Editing an antibody Fv against a DUF4304 protein

The target was a DUF4304 domain-containing protein from Bacteroidota.

Target sequence: MDLTFEKRWRNLLKRMEQRFEAPVDLNGLVFLVGVQELGQHARAFKKDEKVNLMHIGICVLLLPYGYYRELGRDADGWPHFERDRELPPLTGKEQERLMKEALLDYFER

Starting Fv, numbered sequentially along each chain: VH: QVQLVQSGAEVKKPGSSVKVSCKASGYIFNAADAHWVRQAPGQGLEWMGEILFFDGETDYNQRFKGRVTITADESTSTAYMELSSLRSEDTAVYYCARPRFDNHTAIHIWGQGTLVTVSS VL: DIVMTQTPLSLSVTPGQPASISCRSSQSLLNSNGKNGLHWYLQKPGQSPQLLIYEVSNRASGVPDRFSGSGSGTDFTLKISRVEAEDVGVYYCMQSLDGPLTFGQGTKLEIK

Modelled complex:
């Protein structure tokens, strides 16, 4: 158990829950990364758009790890990505740890 | 490796209901959608509906006229499909399917399928 | 509902020869991002479907480069440059532009 990691994670959650005045979990943070990277004003998103925002969030979070590269934005301002490298086979716990690490790196820069 | 494992085969009488489960092996972080697709013997693929794990939003094929209910338990990474008022024409293999956590463009991961036989 | 029509419905091919499968949609599959929501699946005998090609022309991981896809709007094609024995099964196109998601009828590929 990495006490420094666990403390960083708890602090990130506290900060985001205070900002949004609501509980925030890992999936919610990935979604927020997608919304932030899209850069549009606050609005309701359709189901297909929410799926895209989750994907954008994942791609952005994995950019520093070399798994994705940016392709630019389309006419509607949506960013696009291409897979640069295959992920190794990961267990569910390993996927969770990777995404937590990426979220900490993202929000601490 | 992420795998989808479905509940076992079932034999049902007309007029009853069946509930099929689909559990991801390991945690699927980007479980944005879970889809259900069925295939009658010797026939093609028919999409039944989907659920977005993130907020539980569903979308159904109206061919089933409200007979299908899709639910999800995010804490166990398990999706469920319940089909009510069963008829012999509902005899089929039922598949769950999901995109990979890192690629949302298409359905990629399929369960092994669950045979549901409806006979009197 | 968007109707997906495949031709041919059955195809018998000598190993090493090319194969081509057509998929037509009842309306354009082009979304606002300039992508077509058209995908190809293979169901080998006794197996679940597997993704071959997504968004017209992108091969899924592990799919051999003898498989390729092309097309736009309402007309799409899956090509196999040299058919191998392991390619037997039923090929389906699917559209993801609008619900309900719909599949073509399937094209059964057999080895002569």
């Amino acid at each position: 158990m990495d006490l420094t990691f666990e403390k960083r994670w708890r602090n990130l959650l506290k900060r985001m829950e205070q900002r949004f005045e609501a509980p925030v979990d890992l999936n919610g943070l990935v979604f927020l990364v997608g919304v932030q990277e899209l850069g549009q004003h606050a609005r309701a998103f359709k189901k297909d758009e929410k799926v895209n925002l989750m994907h954008i969030g994942i791609c952005v979070l994995l950019l520093p790890y070399g798994y994705y590269r940016e392709l630019g934005r389309d006419a509607d301002g949506w960013p696009h990505f291409e897979r640069d490298r295959e992920l190794p086979p990961l267990t569910g716990k390993e996927q969770e740890r990777l995404m937590k690490e990426a979220l900490l790196d993202y929000f601490e820069r | 490796q992420v795998q989808l494992v479905q509940s076992g085969a079932e034999v049902k009488k007309p007029g009853s209901s069946v509930k099929v489960s689909c559990k991801a092996s390991g945690y699927i972080f980007n479980a944005a959608d879970a889809h259900w697709v069925r295939q009658a013997p010797g026939q093609g693929l028919e999409w039944m509906g989907e659920i977005l794990f993130f907020d539980g939003e569903t979308d159904y094929n109206q061919r089933f006229k409200g007979r299908v209910t899709i639910t999800a338990d995010e804490s166990t990474s398990t999706a469920y499909m319940e089909l009510s008022s069963l008829r012999s024409e509902d005899t089929a293999v039922y598949y769950c399917a999901r995109p990979r956590f890192d690629n949302h463009t298409a359905i990629h991961i399929w369960g092994q399928g669950t045979l549901v036989t409806v006979s009197s | 509902d968007i109707v997906m029509t495949q031709t041919p419905l059955s195809l018998s091919v000598t190993p090493g020869q090319p194969a081509s499968i057509s998929c037509r949609s009842s309306q354009s599959l082009l979304n606002s991002n300039g992508k077509n929501g058209l995908h190809w699946y293979l169901q080998k005998p006794g197996q679940s479907p597997q993704l071959l090609i997504y968004e017209v022309s992108n091969r899924a991981s592990g799919v051999p480069d003898r498989f390729s896809g092309s097309g736009s709007g309402t007309d799409f094609t899956l090509k196999i440059s040299r058919v191998e024995a392991e390619d037997v099964g039923v090929y389906y196109c699917m559209q993801s532009l609008d619900g309900p998601l719909t599949f073509g009828q399937g094209t059964k590929l057999e080895i002569k």

The structures and binding outcomes described here are all predictions, with no experimental measurements behind them.

The first candidate, VH D102Q/H104I, scored below the starting design. It removed a negative charge from CDR-H3 and replaced a histidine with a branched hydrophobic side chain. Neither design could be placed reliably on the target, so no contact could explain the difference.

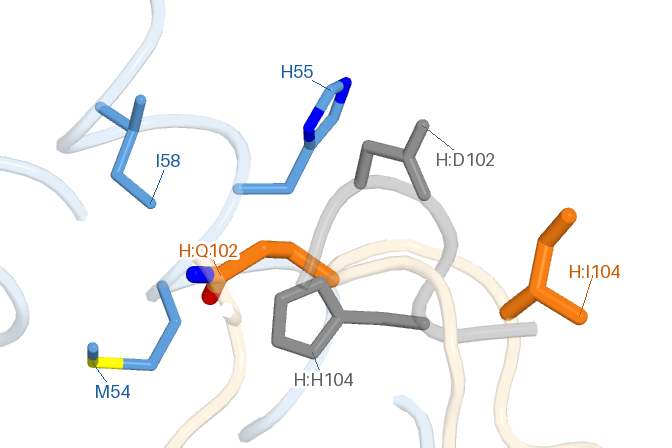
VH D102Q/H104I near target M54, H55 and I58, with the old binder laid onto the new pose, old side chains in gray, new ones in orange and target residues in blue. These views use one predicted model apiece and draw its polar contacts as dashes; some don't hold up in repeat predictions, and the text doesn't count them.

VH E57R with VL K35E was predicted to be deleterious. These edits reversed a charge in CDR-H2 and another in CDR-L1. The binding geometry stayed uncertain, and their effects could not be separated.

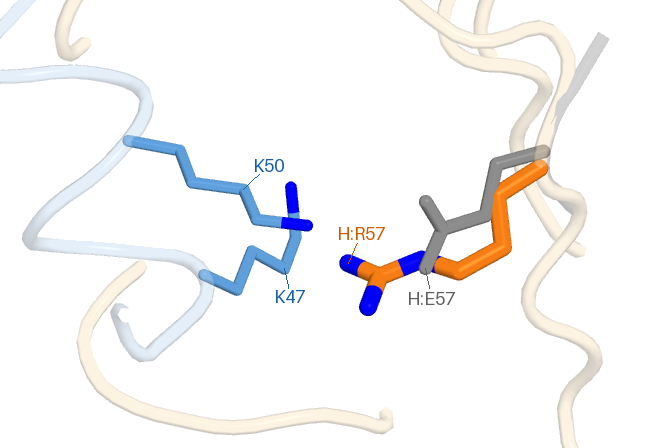
VH E57R beside target K47 and K50, with the old binder superimposed on the new pose.

VH A32S/E57V also lowered predicted affinity relative to the start. CDR-H1 gained a hydroxyl and CDR-H2 traded an acid for a small hydrophobic group, again without a dependable model of the complex.

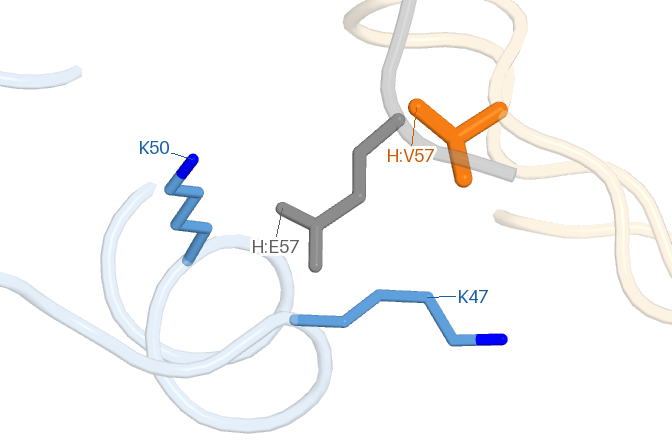
VH E57V with target K47 and K50.

VH D102L, made alone, was expected to hurt. Replacing this CDR-H3 aspartate with leucine left the Fv's placement unresolved, and the starting design remained the running best.

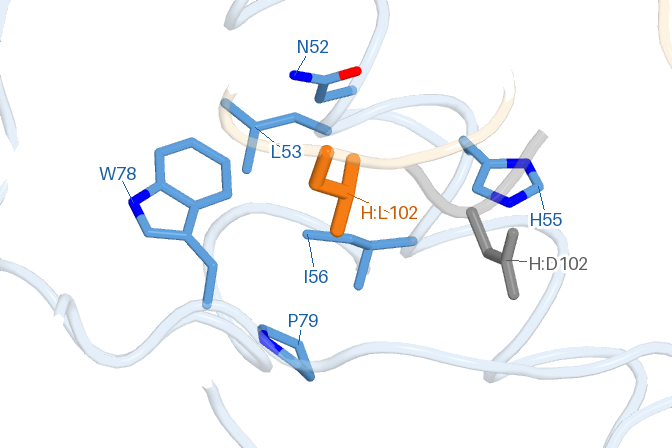
VH D102L near target N52, L53, H55 and W78, with the old binder overlaid on the new pose.

VH N103I/H104L scored above the start and became the running best. With two polar CDR-H3 residues made aliphatic, the Fv now adopted a credible pose. VH I103 lay against target R83, while VH L104 rested on target M54 and H55. Methionine and the hydrocarbon stem of arginine both suit nonpolar partners, so better burial was a plausible cause, though neither edit could be credited alone.

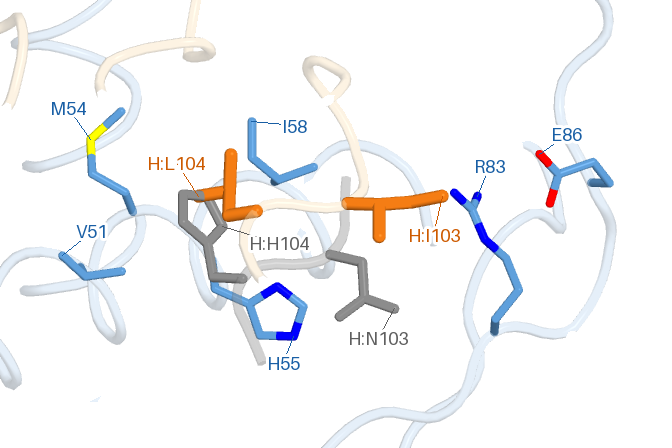
VH N103I/H104L among target V51, M54, H55, I58, R83 and E86.

VH Y27H was predicted to be neutral and was not kept. The CDR-H1 tyrosine had leaned on target Q95, whereas histidine only grazed target G92, K93 and E96. The tyrosine's contact apparently contributed little.

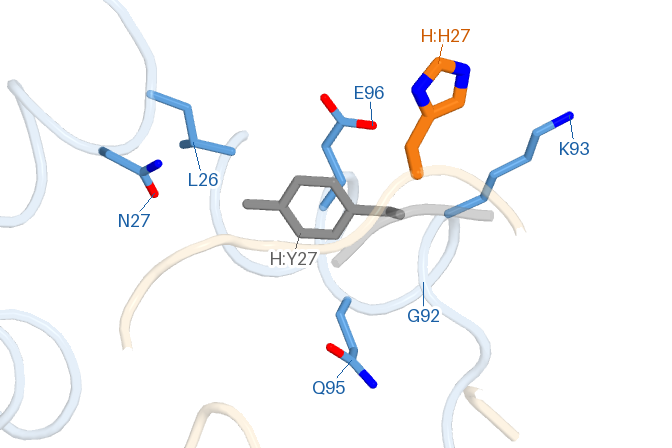
VH Y27H near target G92, K93, Q95 and E96.

With VH F54I, predicted affinity was higher, and the edit was carried forward. The CDR-H2 phenylalanine had contacted target F31 and K50; isoleucine kept target F31 and reached target M54. Nearby, VH L52 gained contact with target K50, and VH D59 with target K47. The smaller side chain may have let the loop settle closer while still covering the hydrophobic patch.

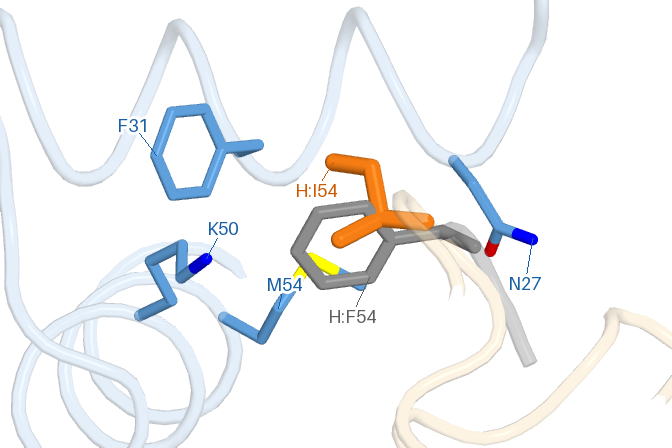
VH F54I with target N27, F31, K50 and M54.

The VH F29W/A32L candidate was expected to be a weaker binder than the running best. In CDR-H1, F29 had fitted against target L26, V30 and I58, while tryptophan met target L26 and M99. VH A32 had brushed target M54, but leucine found no consistent partner. The backbone hydrogen bond from VH N30 to target N27 disappeared, as did the contact of VH T105 with target H55. Together, the larger residues probably disturbed the loop's seating.

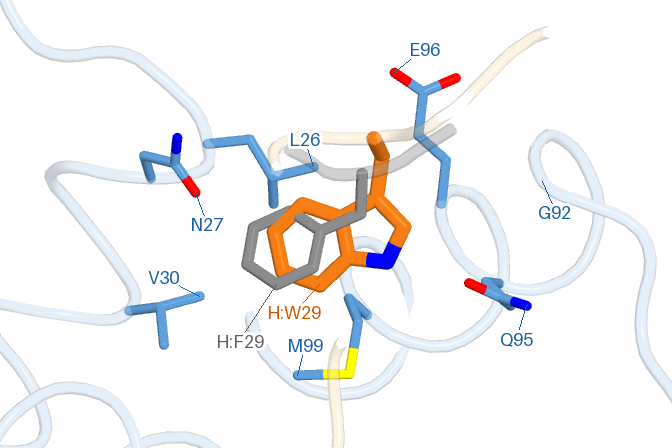
VH F29W among target L26, N27, V30, Q95 and M99.

VH A32L alone scored far below the running best. Leucine now made fuller contact with target M54 than alanine had, and VH I28 reached target E96. However, VH F101 lost target L98 and VH T105 lost target H55, suggesting that bulk here came at the expense of CDR-H3 packing. This edit could have accounted for the preceding decline, which left the tryptophan's own effect uncertain.

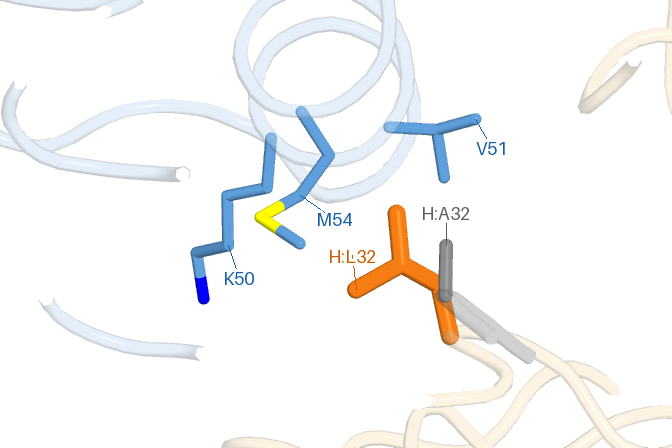
VH A32L beside target K50, V51 and M54.

VH E57D with VL S32K was predicted to be beneficial, and both edits joined the running best. The shorter CDR-H2 acid preserved the contact with target K47 and the salt bridge to target K50, while VH E50 gained contact with target K47. In CDR-L1, serine had only skimmed target D74 and H80, whereas the longer, positive lysine formed a salt bridge with target D76. That new charge pair was an attractive explanation, but neither edit was tested separately.

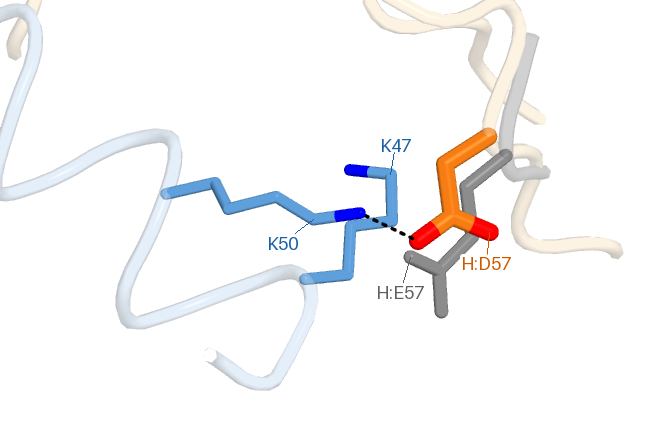
VH E57D with target K47 and K50.

Predicted affinity was far lower for VH L52Q/D102E. VH L52 had sat against target K50 and V51. VH D102 had made backbone hydrogen bonds with target Y68 and R83, formed a salt bridge with that arginine and touched target L87. After the edits, the complex no longer had a reliable arrangement. A polar amide may have suited the CDR-H2 site poorly, or the longer acid may have strained the CDR-H3 network, or both.

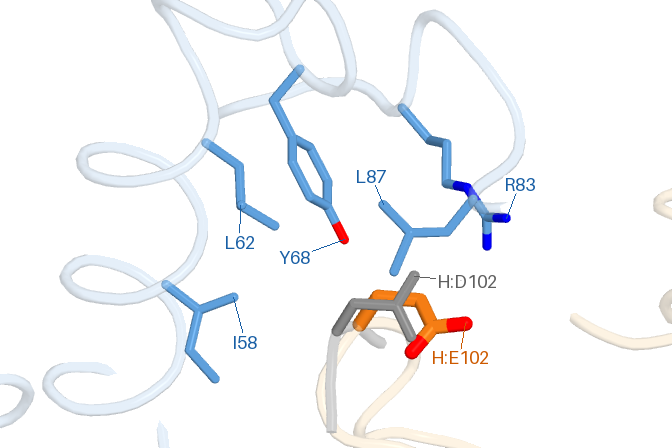
VH D102E among target I58, L62, Y68, R83 and L87.

VH I54F/R100H was expected to hurt substantially. The restored phenylalanine touched the same target residues as isoleucine: N27, F31 and M54. In CDR-H3, R100 had formed a salt bridge with target E86 despite lying near the like charge of target R83; histidine lost the bridge and scarcely reached that arginine. VH F101 and L104 gained target I58 and V51, respectively, but VH D59 lost target K47, VH F101 lost target L98, and VH D102 lost its backbone hydrogen bond with target R83. The missing salt bridge may have mattered, although reversing an earlier favorable edit could also have contributed.

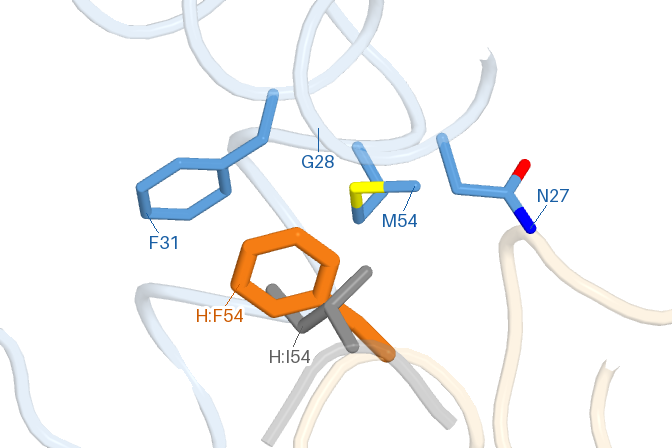
VH I54F near target N27, G28, F31 and M54.

VH Y27H/T58K scored below the running best. VH Y27 had by now only a glancing contact with target G92, and histidine made a backbone-to-backbone hydrogen bond with target K93. At VH position 58 in CDR-H2, threonine and lysine alike hardly touched target K47. Elsewhere, VH framework residue E74 lost its hydrogen bond to target N27, and VH F101 and T105 lost target L98 and H55, respectively. The earlier neutral result for VH Y27H cast suspicion on the positive charge added near target K47, but the background had since changed.

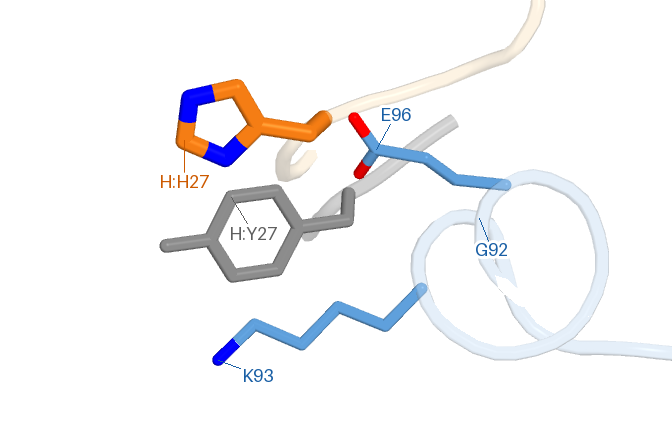
VH Y27H with target G92, K93 and E96.

Combining VH F101V with VL L101Y was predicted to be strongly deleterious. The CDR-H3 phenylalanine had spanned target L87, L90, Q95, L98 and M99, whereas valine reached only target I58. In CDR-L3, neither leucine nor tyrosine held a persistent target contact. The Fv shifted, bringing VH A32 against target M54 but separating VH N30, I54 and R100 from target N27, M54 and E86, respectively. Valine was probably too small for the leucine-rich surface, though an indirect effect of the VL edit could not be excluded.

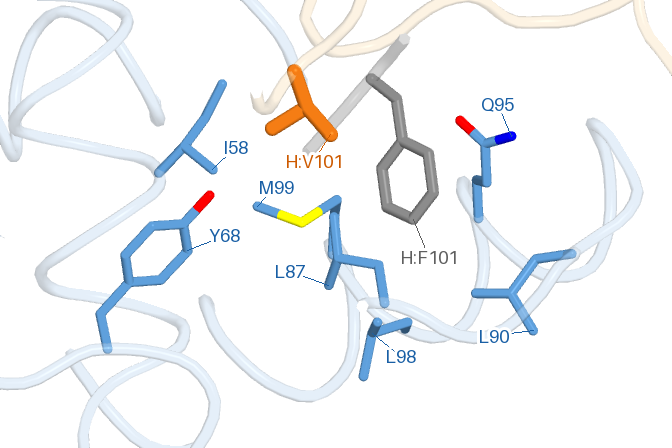
VH F101V among target I58, Y68, L87, L90, Q95, L98 and M99.

VH N30D/A31Q gave a lower predicted affinity. Both original CDR-H1 residues had made backbone hydrogen bonds with target N27, and their replacements made only faint contact with it. VH E74 also lost its bond to that asparagine, and VH I54 lost target M54. Since the CDR-H1 bonds involved backbone, the added charge or bulk may have acted by displacing the loop.

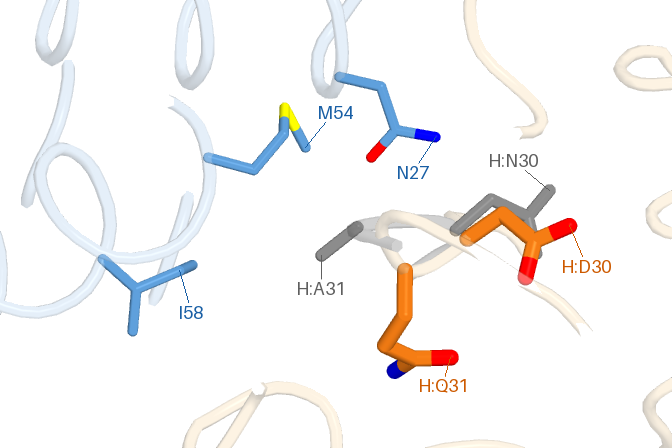
VH N30D/A31Q with target N27, M54 and I58.

The best design overall carried VH F54I/E57D/N103I/H104L and VL S32K. It was expected to be a much stronger binder than the start, and its interface was modelled with moderate confidence.

Final sequence: VH: QVQLVQSGAEVKKPGSSVKVSCKASGYIFNAADAHWVRQAPGQGLEWMGEILFIDGDTDYNQRFKGRVTITADESTSTAYMELSSLRSEDTAVYYCARPRFDILTAIHIWGQGTLVTVSS VL: DIVMTQTPLSLSVTPGQPASISCRSSQSLLNKNGKNGLHWYLQKPGQSPQLLIYEVSNRASGVPDRFSGSGSGTDFTLKISRVEAEDVGVYYCMQSLDGPLTFGQGTKLEIK

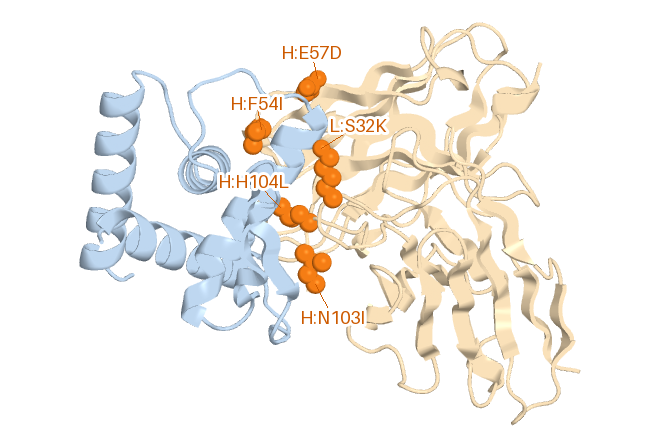
The whole final complex, with the target in pale blue, the binder in pale orange and side chains that differ from the start as orange spheres.

For this target, the predictions favored a hydrophobic center with matched charges around it. The center comprised aromatic VH F101 on the target surface around L87, L90 and L98, VH F29 on target L26, V30 and I58, and aliphatic side chains at VH 52, 54, 103 and 104. Around it, acids at VH 50, 55, 57 and 59 faced target K47 and K50, while VH R100 and D102 paired with target E86 and R83. Lysines at VL 32 and 35 met target D76 and E82, and VH N30, A31 and E74 hydrogen-bonded to target N27.

Single edits argued against leucine at VH 32, against phenylalanine in place of isoleucine at VH 54 and, in the starting design, against leucine at VH 102. Paired edits argued less directly against shrinking VH F101, making VH L52 polar, lengthening VH D102, replacing VH R100, adding positive charge near the target's K47 and K50, or disturbing CDR-H1 where it met target N27.